Interviewer: The target is Polymerase/histidinol phosphatase N-terminal domain-containing protein, from Verrucomicrobiota.

Target sequence: MRYRFDLHCHSFYSADAADAPEDLIAKAKARGLSGIAITDHDSCEVHKYLREKGLERADGQPVDGFLVVPGVEVSTADGHLLCIGAILPKLQGQPAVAVAAAIHDMGGIAIPAHPYDRWRSGIRTEVLDTMDIHAIEVFNAAVSSRKYNDHASAYATNRGLSMTAASDAHHASAVGVSCTAFEMDELSVPALLAAIRQGGVPEGRYLSFTEALKKHFGNFFRAANKRPLPRIDT

Starting minibinder: MPKKEFLQFLDAFAVYYENGGDEESFEALEKYINENKDKFESIDHLFSFAYLFFEGFGNEEALEMFLDFRRRYKKRQQ

Designer: Every structure and effect on binding here is a computational prediction, not a measurement.

Interviewer: What does K3E/L52E/G56S do to the binder?

Designer: Lys3, in helix 1, rests against target Phe217 and Phe221. In helix 3, Leu52 grazes target Phe220, and Gly56 grazes His216. The variant is predicted to stabilize the complex and becomes the baseline. Glu3 keeps only Phe221, Glu52 settles against Phe220, and Ser56 hydrogen-bonds to His216. That bond may help, but its contribution isn't isolated.

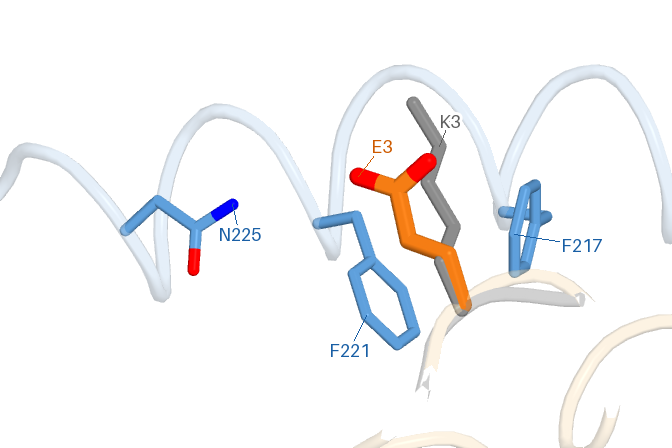
K3E near target Phe217, Phe221 and Asn225, with the old side chain gray, the new orange and target residues blue. These views use one predicted model apiece and draw its polar contacts as dashes; the description keeps to bonds found in a majority of the models.

Interviewer: And L7S/F57L/L63F?

Designer: Leu7 touches target Lys214 and Phe217, while Phe57 covers target Phe209, Ala212, Leu213 and His216. Leu63, in helix 4, has no steady partner. This set is predicted to stabilize the complex and is carried forward. Ser7 keeps Phe217, Leu57 keeps His216, and the binder shifts. Phe63 meets target Trp119, while binder Glu60 hydrogen-bonds to Trp119 and the target's Ser144 backbone. Engaging these loops probably explains the gain.

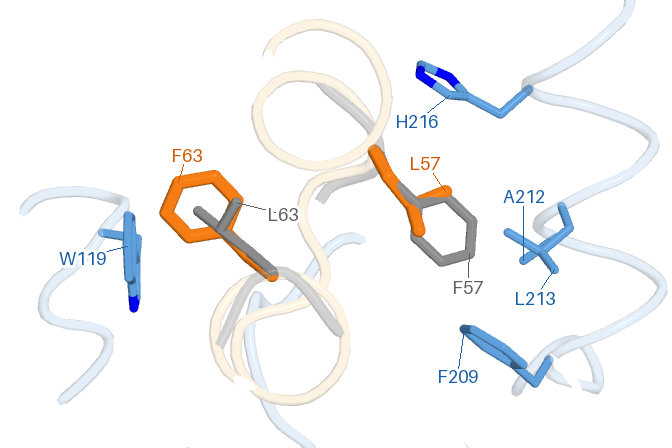
F57L and L63F with target Trp119, Phe209, Leu213 and His216.

Interviewer: What about F63E, replacing the ring against target Trp119?

Designer: It is predicted to destabilize the complex greatly. Glu63 finds no lasting contact, and binder Glu60 loses target Trp119 and its backbone bond to Ser144. The ring seems to help hold helix 4 against the loops.

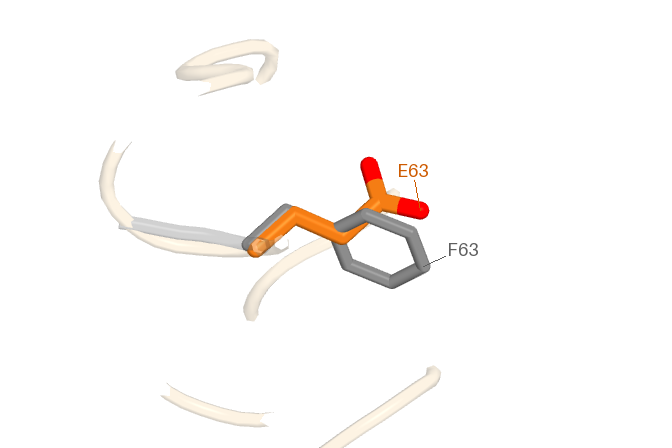
F63E, with no target residue close enough to draw.

Interviewer: How does F6I/F53L/F63T fare?

Designer: Phe6 contacts target Phe217 and Phe221, and Phe63 target Trp119. Phe53, in helix 3, nestles among target Leu213, His216, Phe217 and Phe220. The prediction is a large destabilization, with no reliable placement of the binder. Removing these rings together probably sacrifices too much nonpolar packing.

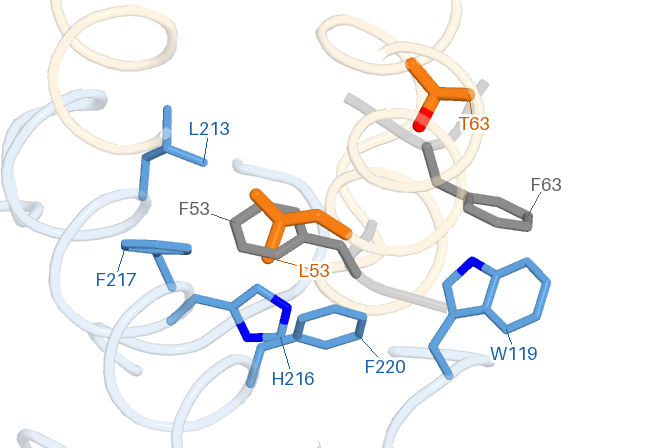
F53L and F63T with target Trp119, His216, Phe217 and Phe220.

Interviewer: What happens with F6L/E52K/E60L?

Designer: Phe6 lies against target Phe217 and Phe221, and Glu52 against target Phe220 and Pro230. Glu60 forms salt bridges with target Arg118 and Lys147, and hydrogen bonds with Trp119, Ser144 and Tyr148. The variant is predicted to destabilize the complex severely, leaving its arrangement uncertain. Leucine cannot reproduce Glu60's charged interactions, although the other substitutions may also contribute.

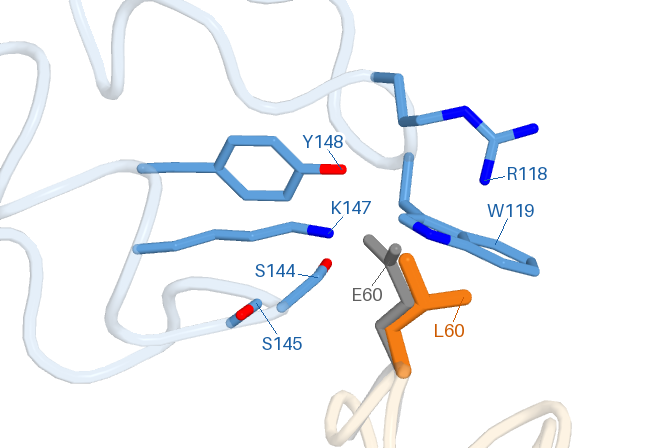
E60L overlaid on the earlier pose, near target Arg118, Trp119, Lys147 and Tyr148.

Interviewer: And L10V/E60D/E61R?

Designer: Leu10 touches target Phe217, Glu60 holds that polar network, and Glu61 hydrogen-bonds to target Ser145. A much less stable complex is predicted. Val10 meets target Leu213 instead, Asp60 and Arg61 lack steady partners, and binder Phe63 leaves Trp119. Shortening one acid and reversing its neighbor's charge plausibly releases helix 4 from the loops.

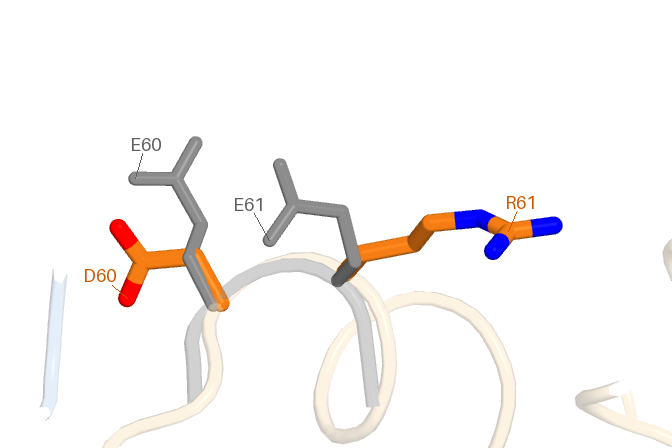
E60D and E61R, with no target residue within drawing range.

Interviewer: Where does S48F/F53R/E60F lead?

Designer: Ser48 brushes target Ile232, Phe53 occupies the patch around target Phe217, and Glu60 reaches the loops. Together the substitutions are predicted to destabilize the complex sharply. No dependable pose emerges, perhaps because a charge enters a nonpolar patch while a nonpolar ring replaces a salt-bridging acid.

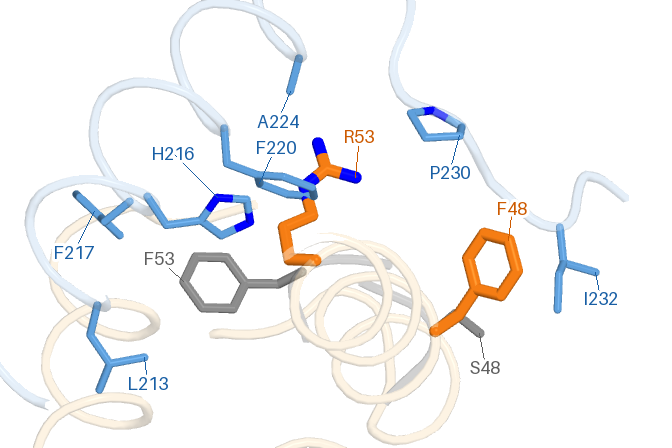
F53R and S48F overlaid on the earlier pose, with target Phe217, Phe220 and Ile232.

Interviewer: What does F53E alone do at that patch around target Phe217?

Designer: It is predicted to destabilize the complex greatly, and the binder cannot be placed with confidence. This isolates position 53, where burying a carboxylate in place of a ring is likely costly.

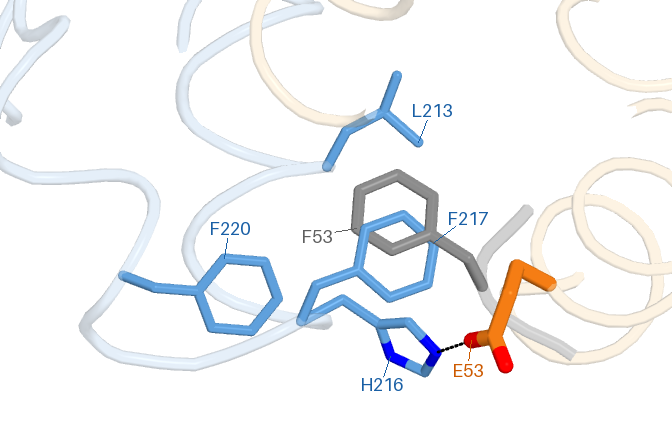
F53E with target Leu213, His216, Phe217 and Phe220.

Interviewer: How about M1F/H45M/N59F?

Designer: Met1 rests on target Phe221, His45 skims target Pro230, and the loop residue Asn59 lightly touches target Ser144 and Phe209. Destabilization is predicted. Phe59 gains packing against target Phe209 and Ala212, but Phe1 only grazes Phe221 and Met45 has no regular partner. The losses may outweigh the gain, though the contacts don't settle it.

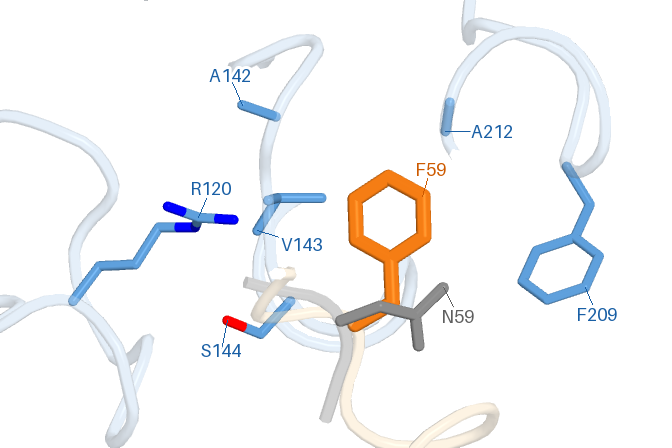
N59F near target Ser144, Phe209 and Ala212.

Interviewer: And E52L, restoring the starting residue where glutamate touches target Phe220 and Pro230?

Designer: That is predicted to destabilize the complex. Leu52 keeps Phe220 but not Pro230, and binder Phe63 loses target Trp119. Glutamate may suit this position by supporting the binder's overall orientation.

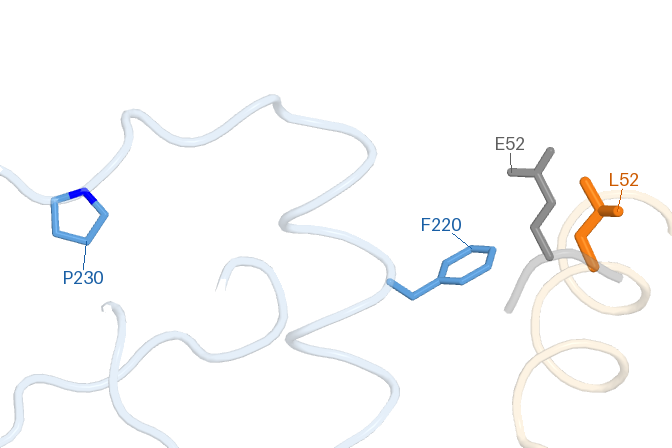
E52L beside target Phe220 and Pro230.

Interviewer: What comes of E3Y/E52W/F63I?

Designer: Glu3 contacts target Phe221, Glu52 target Phe220 and Pro230, and Phe63 target Trp119. The complex is predicted to be strongly destabilized. Tyr3 adds target Phe217, Trp52 keeps Phe220 and Ile63 keeps Trp119, while the Pro230 contact disappears and binder Met1 leaves Phe221. These modest changes don't explain so large a drop.

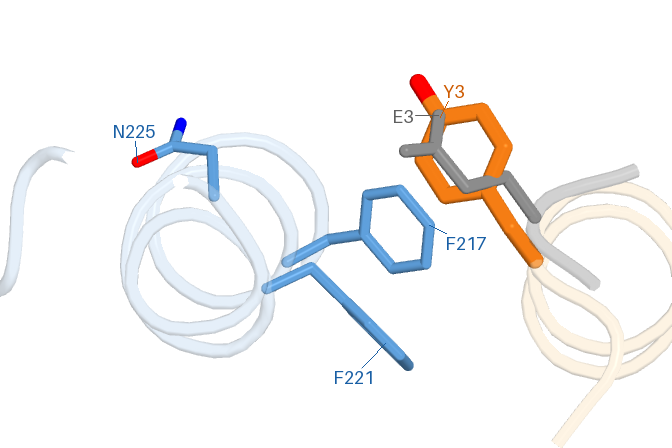
E3Y with target Phe217, Phe221 and Asn225.

Interviewer: And E3L/F49L/E61T?

Designer: Glu3 touches target Phe221, Phe49 spans target Phe220 and Phe221, and Glu61 bonds to target Ser145. This variant is predicted to destabilize the complex substantially. Both leucines retain their partners, but the binder shifts, Thr61 disengages and binder Glu60 loses target Ser144. A looser hold on that loop may be responsible.

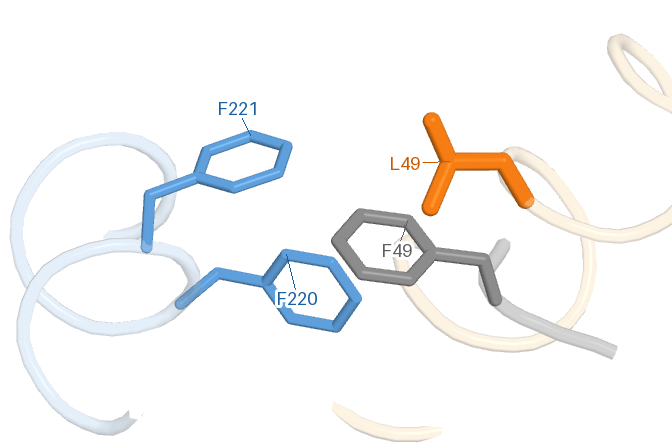
F49L beside target Phe220 and Phe221.

Interviewer: What about L67E, at a helix 4 position without steady target contact?

Designer: It is predicted to stabilize the complex, so it joins the baseline. Glu67 has no steady partner either, so direct contacts don't explain the gain. An acid might simply suit those surroundings better than leucine.

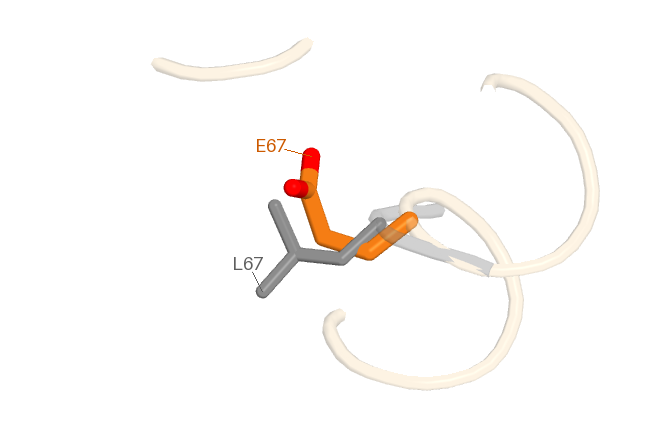
L67E, with no target residue near enough to show.

Interviewer: What does E60D do alone?

Designer: In this baseline, Glu60 pairs with target Lys147, hydrogen-bonds to Tyr148 and Ser144, and leans on Trp119. The substitution is predicted to destabilize the complex greatly. Asp60 holds none of those partners, binder Glu61 loses its bond to target Ser145, and binder Phe63 leaves Trp119. Aspartate has the same charge but is one carbon shorter, so reach appears crucial.

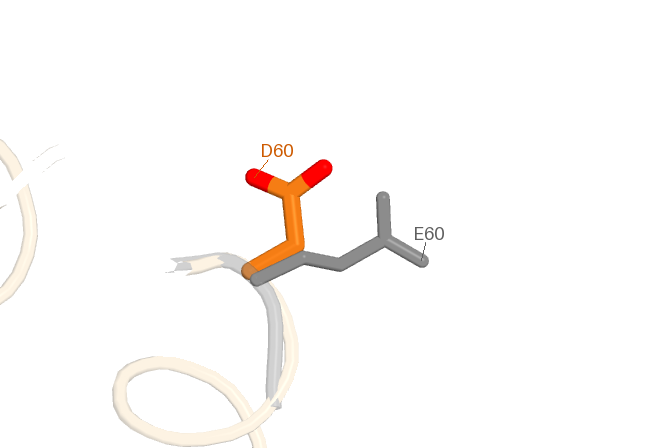
E60D, with no target residue close enough to appear.

Interviewer: How does F49I/F53L/S56T compare?

Designer: Phe49 covers target Phe220 and Phe221, Phe53 sits in its patch, and Ser56 bonds to target His216. A large destabilization is predicted. Thr56 preserves the bond, but Ile49 loses Phe221 and Leu53 loses target Leu213. Smaller aliphatic side chains probably fill this surface less well than rings.

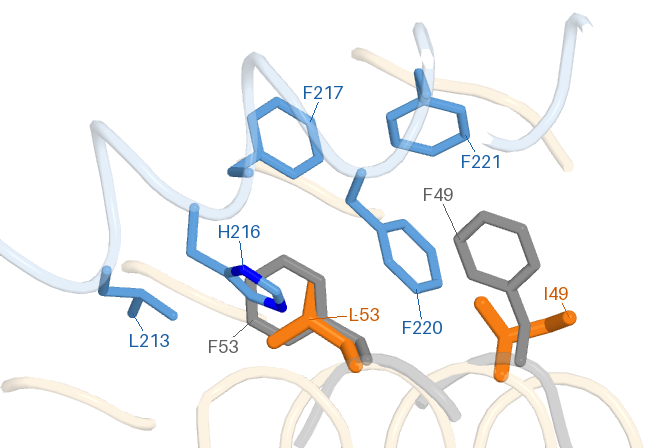
F53L and F49I with target Leu213, Phe217, Phe220 and Phe221.

Interviewer: And E55F/G58K/F63L?

Designer: Glu55 grazes target Trp119, which Phe63 rests against. Gly58, in a loop, skims target Trp119, Arg120, Val143 and Ser144. The set is predicted to destabilize the complex. Phe55 and Leu63 both contact Trp119, and Lys58 makes a backbone hydrogen bond with Ser144, but sits close to the likewise positive Arg120. Binder Glu60 also loses packing against target Trp119 and Tyr148. Repulsion and disturbed packing could both contribute.

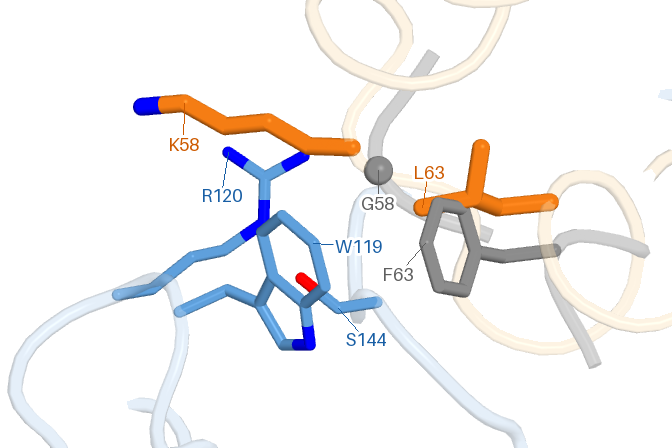
G58K and F63L with target Trp119, Arg120 and Ser144.

Interviewer: What about F53P, where phenylalanine lies among target Leu213, His216, Phe217 and Phe220?

Designer: It is predicted to destabilize the complex severely, with no trustworthy binding geometry. Proline removes the ring and probably distorts helix 3 as well.

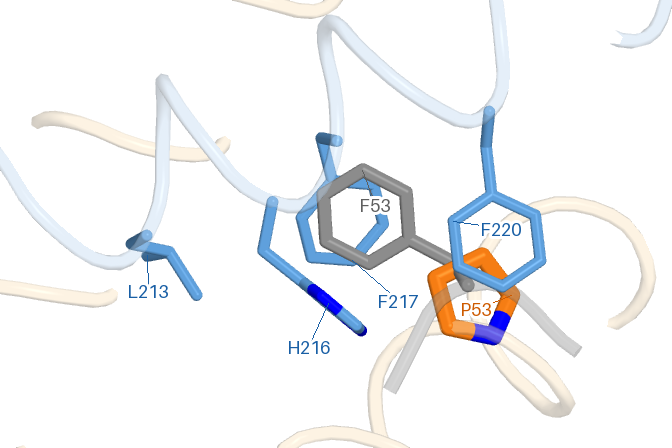
F53P with target Leu213, His216, Phe217 and Phe220.

Interviewer: Which design is best overall?

Designer: The one carrying K3E/L7S/L52E/G56S/F57L/L63F/L67E, predicted to form a far more stable complex than the starting design, with a confidently modelled interface.

Its sequence: MPEKEFSQFLDAFAVYYENGGDEESFEALEKYINENKDKFESIDHLFSFAYEFFESLGNEEAFEMFEDFRRRYKKRQQ

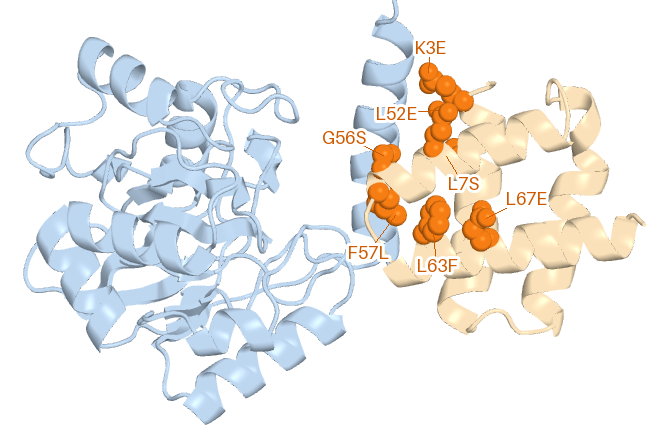
The final complex, with the target pale blue, the binder pale orange and side chains differing from the start as orange spheres.

Interviewer: What does this target want from a binder?

Designer: The predictions favor nonpolar cover over the target's helical surface. Binder Phe6, Leu10, Phe49 and Phe53 cover target Phe217, Phe220 and Phe221, while binder Phe13, Ala14, Tyr17 and Ala62 surround target Phe209. Among these, the case for Phe53 is strongest, since Phe6, Leu10 and Phe49 change only in combinations and the rest are untested. Nearby, binder Ser56 and Leu57 hydrogen-bond to target His216.

At the target's loops, the predictions favor binder Glu60 reaching Lys147 and Tyr148, Phe63 against Trp119 and, less certainly, Glu61 at Ser145. They also prefer glutamate to leucine at binder positions 52 and 67. They argue against charge or proline at 53, a shorter acid at 60, an acid at 63 and probably a positive charge beside target Arg120. Extra hydrophobic bulk gives no dependable predicted gain.